# Substitutions in a minibinder against Hsp90

The target is the molecular chaperone Hsp90 from Negativicutes, possibly a single domain of it.

Target sequence: MTRKDMEKVVQDMIAAKSCYPVLRARGEEWLNAGDTDTEEAAWKKLVAQAKVDIMPIDDLISFAASETGAKVLGKEGAEMLLKHAQAIKAQGAEYCDCPACKGAAIVIEYENLYD

Starting binder: QNIYSKKELIRFIKEIFERRETPLARLIMMFALDKLENYSEETLQDLFEELKEDEKEYKAKQQ

The predicted pose of the binder on its target:
């Protein structure tokens, strides 16, 4: 994984509607820190935020099965989400597969980019 | 109905989402943020009360 490859990942992650504002800000800070002496520090902050914000698949399943999930999504919406989350978990997913979480998972996987 | 208007409930819920201090707030924000206007006032009141209690309990556990 090169920095240029990771720039694409981070750009896609922060463009997602599901990306939280602080995670987006950390992504922008890292993208802007390229070729500066703050680059590695910005990366560490981005990784830390991704770990906070990423949605574990079991938390998604629990939400989709909950009364609160049914209120937010409607009964049919919650059932569809539950089936989807269970299916991707069976395929090996550790996290929600929304665009923001897909990017966050890659950021976390390559947290040692500067090592 | 004699507590807060729908507009006020949406504002309060958005403030909790800005803080996003708890796993539950993050989950609800992920699915509800762009359709808060579509919920009934009753549903918004239920969500607001649940989010407030969740945040209060979460902060107590961190102390």
């Amino acid at each position: 994984m090169t920095r240029k490859d990771m720039e694409k990942v981070v750009q896609d992650m922060i463009a997602a509607k599901s990306c939280y504002p602080v995670l987006r800000a950390r992504g922008e800070e890292w993208l802007n820190a390229g070729d500066t002496d703050t680059e590695e520090a910005a990366w560490k902050k981005l990784v830390a935020q991704a770990k906070v914000d990423i949605m574990p698949i079991d938390d998604l399943i629990s939400f989709a099965a909950s009364e609160t999930g049914a209120k937010v999504l409607g009964k049919e919406g919650a059932e569809m989400l539950l089936k989807h989350a269970q299916a991707i978990k069976a395929q090996g997913a550790e996290y929600c597969d929304c665009p923001a979480c897909k990017g966050a998972a890659i950021v976390i996987e390559y947290e040692n980019l500067y090592d | 109905q004699n507590i807060y208007s729908k507009k006020e409930l949406i504002r309060f819920i958005k403030e909790i989402f800005e803080r996003r201090e708890t796993p539950l707030a993050r989950l609800i924000m992920m699915f509800a943020l762009d359709k808060l206007e579509n919920y009934s006032e009753e549903t918004l009141q239920d969500l607001f009360e649940e989010l407030k209690e969740d945040e209060k309990e979460y902060k107590a556990k961190q102390q």

All structures and binding effects described here are computed predictions rather than measurements.

1. The first variant changes the binder's F to I at position 31, D to E at 46 and L to K at 47. In the starting design, the initial baseline, F31 sits among target L60, F63, L73 and L81, while D46 grazes target K71 and L47 meets target V72. The variant underperforms badly in silico and cannot be placed reliably. A smaller residue at 31 and a charge beside V72 may both spoil hydrophobic packing.

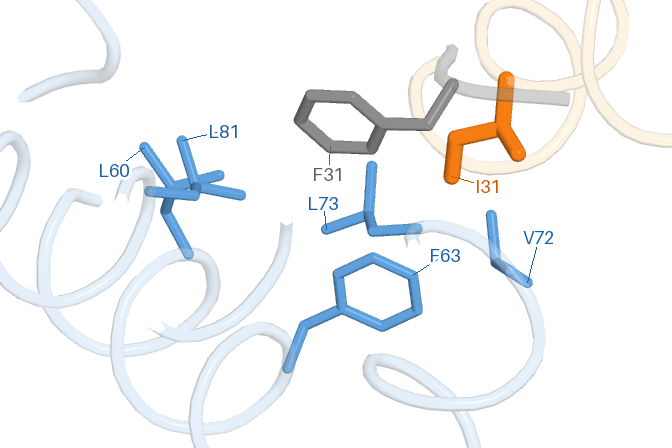
F to I at position 31, overlaid on the baseline pose, with the old side chain gray, the new orange, and target L60, F63, L73 and L81 blue. The close-ups each come from a single predicted structure, whose polar contacts are dashed; the text follows the consensus of the predictions, so the two can differ.

2. I becomes G at position 28, F becomes V at 31 and T becomes Y at 43. Beside the F31 pocket, I28 touches target F63, T68 and V72, while T43 skims target K71. The modelled interaction gets much weaker. No dependable pose emerges, plausibly because the binder's second helix loses so much nonpolar surface.

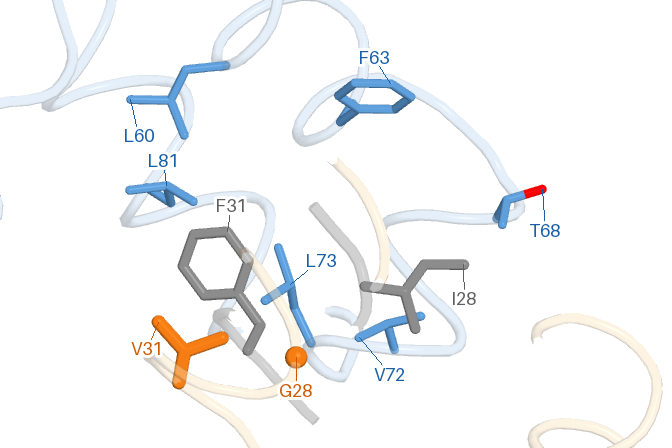
F to V at 31 and I to G at 28, near target F63, V72 and L73.

3. This variant substitutes R to H at position 26, M to L at 29 and E to H at 50. R26 and M29 lie against target Y20, R26 adding a backbone hydrogen bond, and E50 hydrogen-bonds to target T68. It falls far below the baseline in silico. With its placement uncertain, contacts cannot identify the cause.

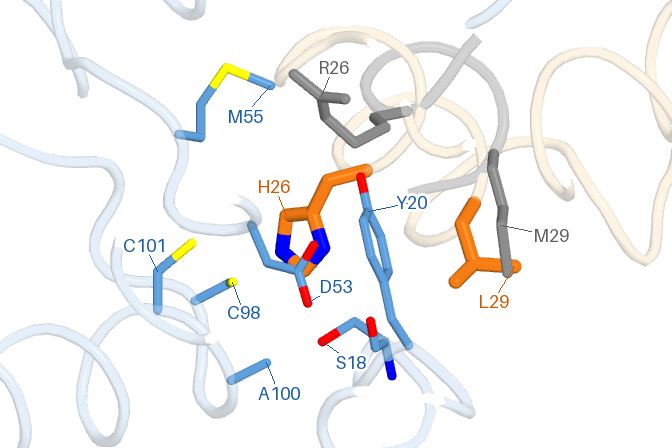
R to H at 26 and M to L at 29, near target Y20, D53 and M55.

4. P changes to K at position 23, in the second helix, where the proline has no lasting target contact. The modelled interaction gets stronger, and this variant becomes the baseline. K23 forms a salt bridge with target D59, and binder M29 gains contact with target P21. Charge pairing is the likely benefit, though removing proline may also help.

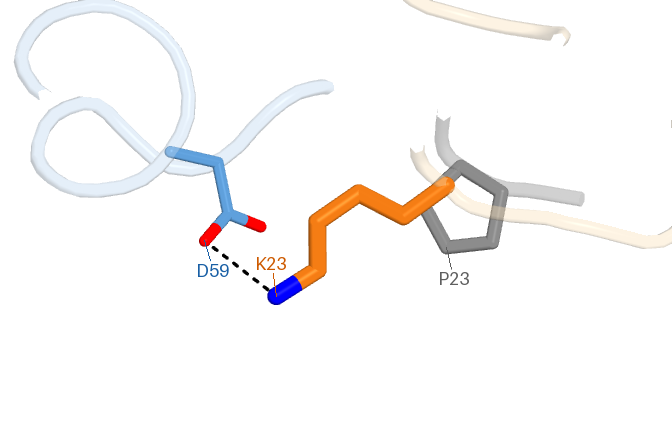
P to K at 23, beside target D59.

5. E becomes D at position 50, in the third helix, where the glutamate touches and hydrogen-bonds to target T68. Predicted binding is essentially unchanged, so the baseline stays. D50 keeps the hydrogen bond and adds a salt bridge to target K71, while binder L24 reaches target F63. Reduced packing against T68 may offset these gains.

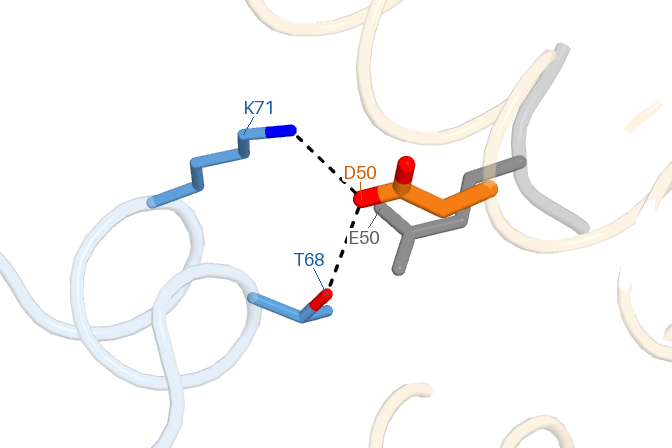
E to D at 50, with target T68 and K71.

6. The substitutions are L to F at position 27, I to M at 28 and E to I at 50. L27 rests on target M55 and F63, I28 on target F63, T68 and V72, and E50 bonds to T68. The variant underperforms in silico. F27 adds target D59, but M28 loses F63, and I50 trades the hydrogen bond for contact with target K71. Either loss could contribute.

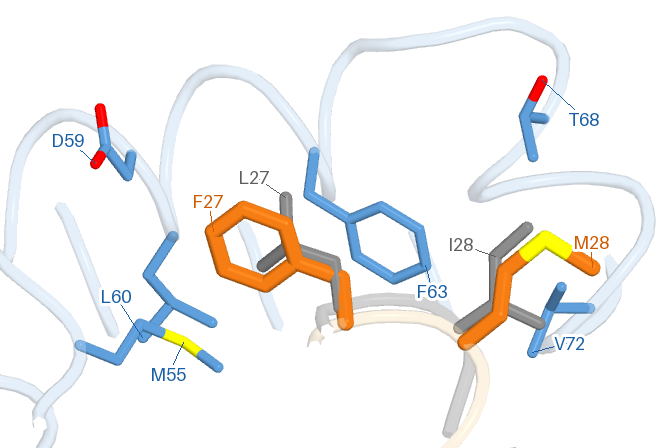
L to F at 27 and I to M at 28, near target M55, F63 and V72.

7. I changes to V at position 28, D to E at 46 and E to D at 50. I28 contacts target F63, T68 and V72, D46 brushes target K71, and E50 bonds to T68. This variant outperforms the baseline in silico and replaces it. V28 retains F63 and V72, binder L24 covers F63 and T68, and both acids engage K71, although binder K35 loses its hydrogen bond to V72. Since D50 alone is neutral, the gain probably involves V28, E46 or their combination with it.

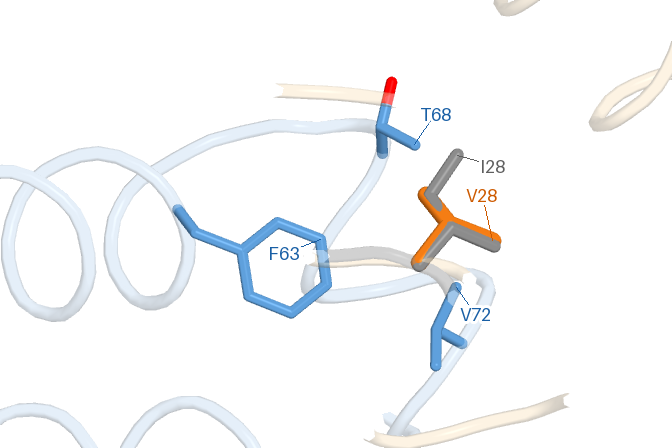
I to V at 28, with target F63, T68 and V72.

8. M becomes I at position 29, Y becomes R at 39 and D becomes S at 50. M29 touches target Y20 and P21, the loop residue Y39 hydrogen-bonds to the backbone of target V72, and D50 links target T68 and K71. The modelled interaction weakens sharply. I29 disengages, R39 shifts to target L73 and G74, and S50 scarcely reaches K71, so the damage may be spread across the interface.

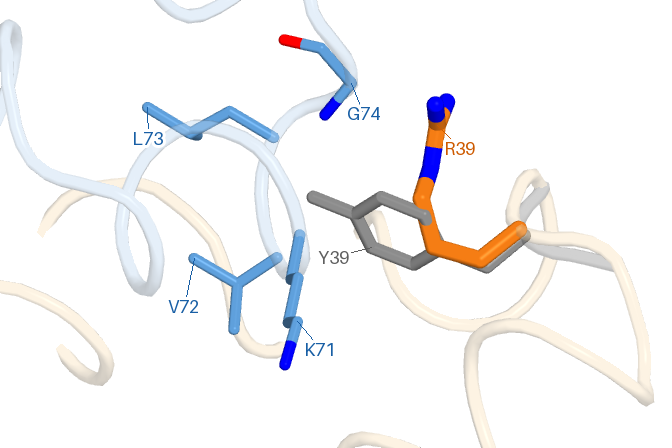
Y to R at 39, with the old binder overlaid on the new pose near target V72, L73 and G74.

9. This variant carries R to W at position 20, V to L at 28 and F to Y at 31. R20 lightly touches target V22 and Q49, V28 meets target F63 and V72, and F31 occupies its hydrophobic pocket. It underperforms greatly in silico, with no trustworthy pose. Crowding at 28 or burial of a hydroxyl at 31 could be responsible.

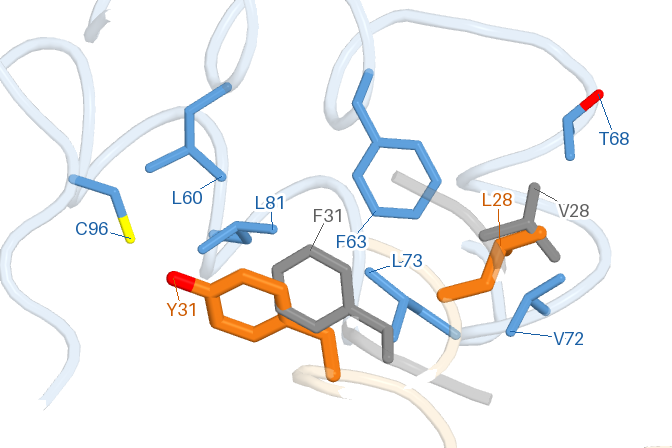
F to Y at 31 and V to L at 28, near target L60, F63 and V72.

10. R changes to I at position 26, L to M at 27 and Y to H at 39. R26 makes hydrogen bonds with target Y20, V52 and D53, L27 spans target M55, D59, L60 and F63, and Y39 bonds to target V72. The modelled interaction becomes far weaker. I26 and H39 touch Y20 and V72 respectively without hydrogen bonds, and M27 keeps only M55 and F63. These losses apparently outweigh a new salt bridge from binder D34 to target K17.

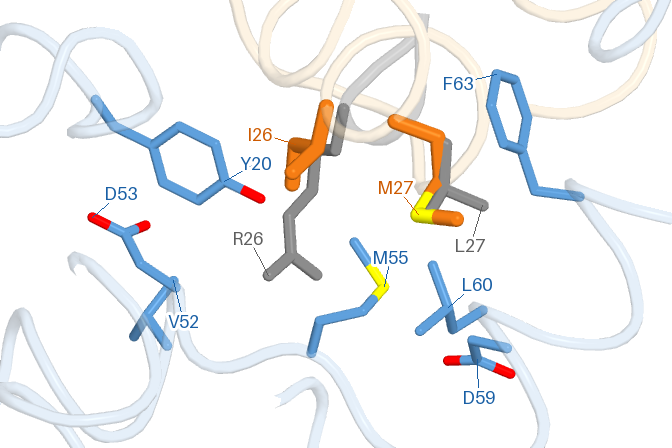
L to M at 27 and R to I at 26, near target Y20, D53 and M55.

11. The substitutions are M to K at position 30, L to I at 47 and Y to E at 58. M30 lies against target Y20 and M55, L47 meets target K71 and V72, and Y58 has no regular partner. The variant outperforms in silico and becomes the baseline. K30 contacts target S18 and Y20, I47 keeps V72, E58 stays unengaged, and binder R20 regains a salt bridge to target D53. Lysine may suit this more polar edge, but its effect is not isolated.

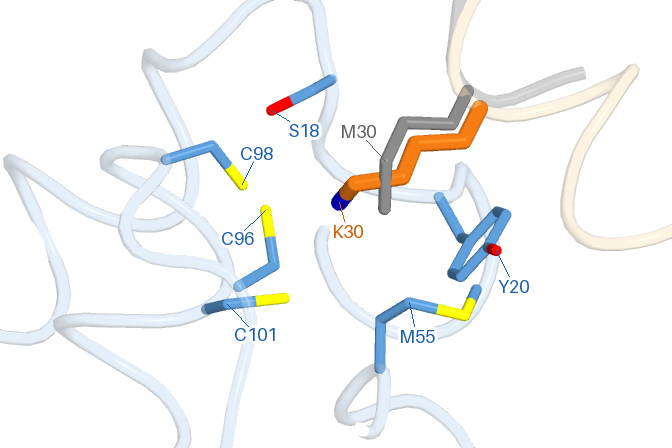
M to K at 30, with target S18, Y20 and M55.

12. K returns to M at position 30, L becomes E at 33 and I returns to L at 47. On the target, K30 touches S18 and Y20, L33 touches P21, and I47 touches V72. Predicted binding gets much weaker. M30 makes only glancing contacts, E33 leaves P21, and L47 regains target K71. Because an earlier baseline tolerates M30 and L47, suspicion falls mainly on the charge at 33.

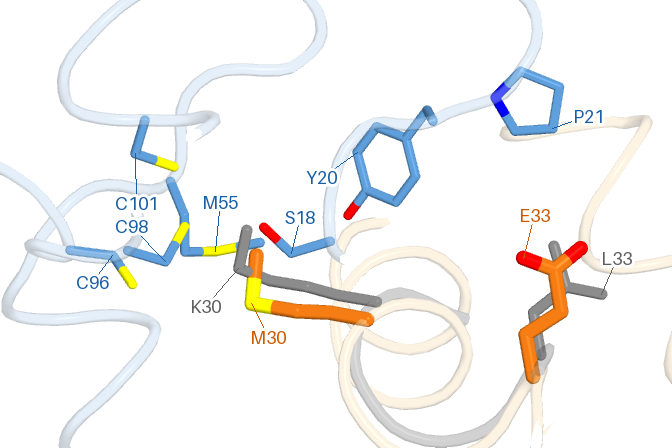
K to M at 30 and L to E at 33, near target S18, Y20 and P21.

13. K changes to R at position 23, where the lysine pairs with target D59. The variant underperforms in silico. R23 preserves that salt bridge, but the one between binder R20 and target D53 disappears. The bulkier cation may disturb the neighbouring loop, so charge alone seems insufficient.

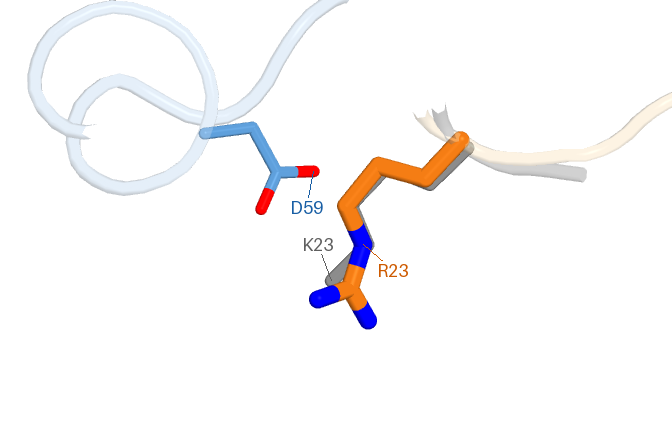
K to R at 23, beside target D59.

14. L becomes F at position 27, K becomes Y at 30 and F becomes V at 31. L27 contacts target M55, D59 and F63, K30 meets target S18 and Y20, and F31 fills its pocket. The modelled interaction is far weaker, and the binder's position is unresolved. Aromatic rings added nearby seem unable to replace the one at 31.

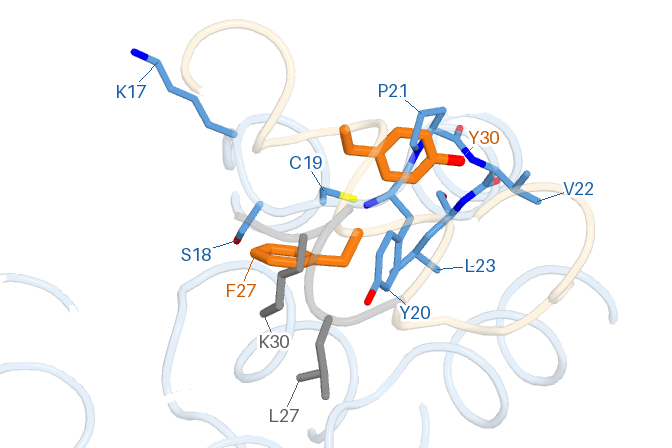
K to Y at 30 and L to F at 27, overlaid on the baseline pose near target S18, Y20 and P21.

15. This variant has F to M at position 31, D to E at 34 and E to P at 46. F31 contacts target L60, F63, L73 and L81, D34 grazes target K17, and E46 lies along target K71. It underperforms by a wide margin in silico. M31 exchanges L60 for target M55, while E34 meets K17 and P46 still touches K71. Likely costs are the missing ring and a proline within the third helix.

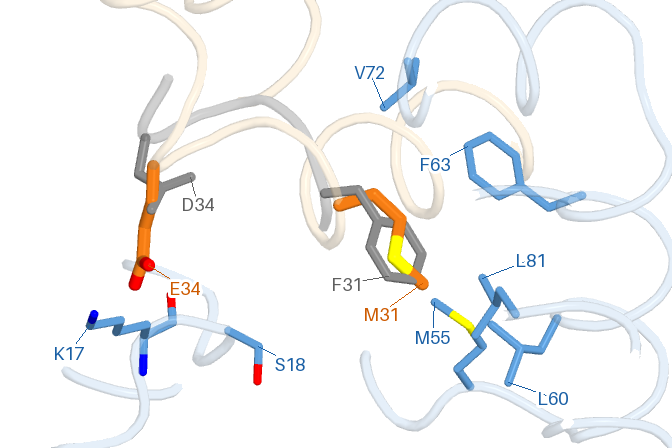
F to M at 31 and D to E at 34, near target K17, M55, L60 and F63.

16. M changes to A at position 29, E to D at 46 and I to L at 47. M29 covers target Y20 and P21, while E46 and I47 touch target K71 and V72 respectively. The modelled interaction weakens greatly. D46 and L47 keep those partners, but A29 hardly reaches Y20, which suggests the lost methionine matters most.

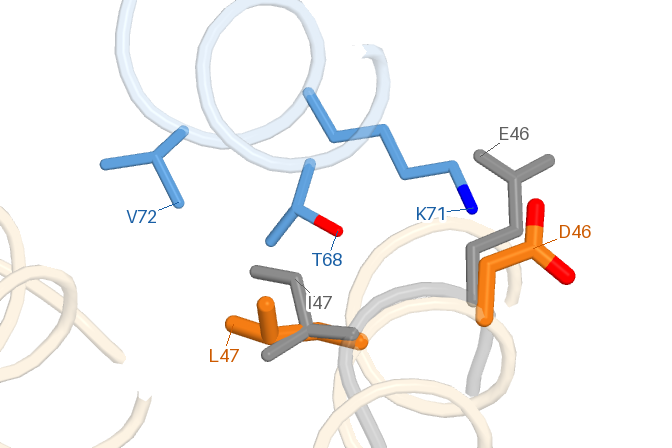
I to L at 47 and E to D at 46, near target K71 and V72.

17. The substitutions are L to K at position 27, M to S at 29 and L to A at 33. L27 meets target M55, D59 and F63, M29 meets target Y20 and P21, and L33 also touches P21. The variant underperforms in silico. K27 keeps the leucine's partners, but S29 and A33 largely disengage, and binder K23 loses its salt bridge to D59. Thinner packing and competition between the lysines are plausible causes.

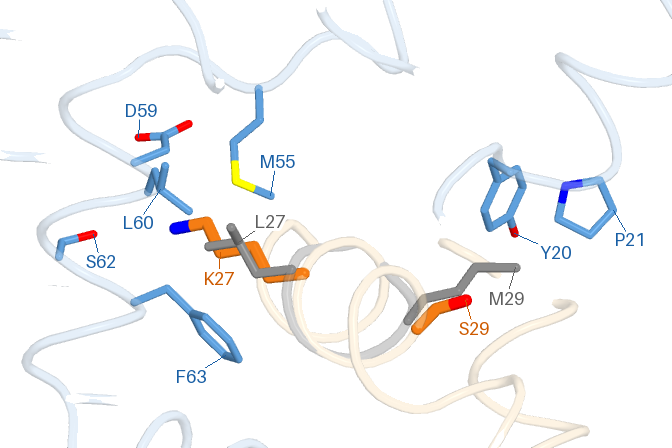
L to K at 27 and M to S at 29, near target Y20, P21, D59 and F63.

18. L becomes E at position 24, L becomes F at 27 and F becomes V at 31. All the old residues touch target F63, with L24 also reaching target T68. Predicted binding is far weaker, and no reliable pose results. Adding charge and removing the ring at 31 probably disrupts this hydrophobic cluster.

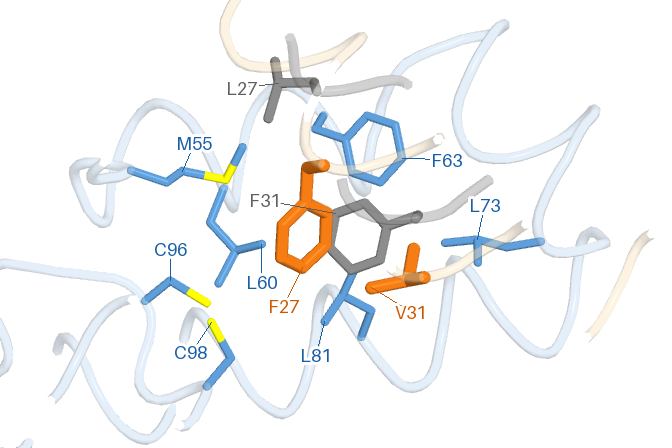
L to F at 27 and F to V at 31, near target M55, L60, F63 and L81.

The best design is variant 11, which far outperforms the start in silico and has a confidently predicted interface. It carries K23 from variant 4, V28, E46 and D50 from variant 7, and its own K30, I47 and E58.

Final binder: QNIYSKKELIRFIKEIFERRETKLARLVMKFALDKLENYSEETLQEIFEDLKEDEKEEKAKQQ

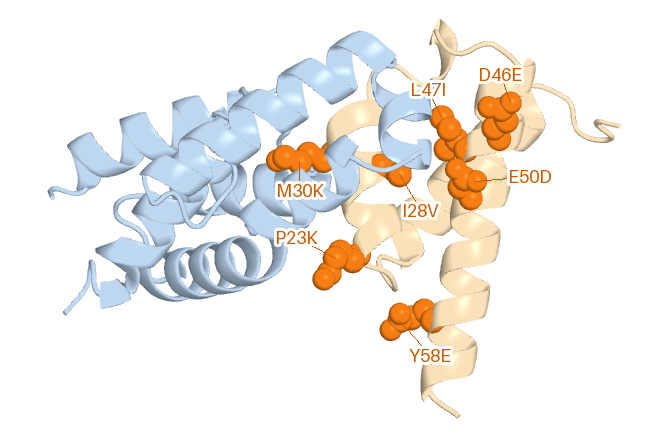
The final complex, with the target pale blue, the binder pale orange and the substituted side chains as orange spheres.

The predictions favor a binder whose second helix presents a nonpolar face around target F63. Phenylalanine at 31 reaches target L60, L73 and L81, supported by leucines at 24 and 27 and a compact branched residue at 28. Binder M29 and L33 cover the patch formed by target Y20 and P21, while binder Y39 and I47 hold target V72.

Around this core, the models prefer complementary polar groups: lysine at 23 for target D59, arginine at 20 for target D53, arginine at 26 for the backbone of target V52 and D53, lysine at 30 beside target S18, and acids at 46 and 50 for target K71.

They disfavor arginine at 23 and every tested variant that replaces L27, M29 or F31, puts charge at 24, 33 or 47, or introduces glycine at 28 or proline at 46. Except at position 23, these warnings rest on combined substitutions, so each residue's share remains an inference.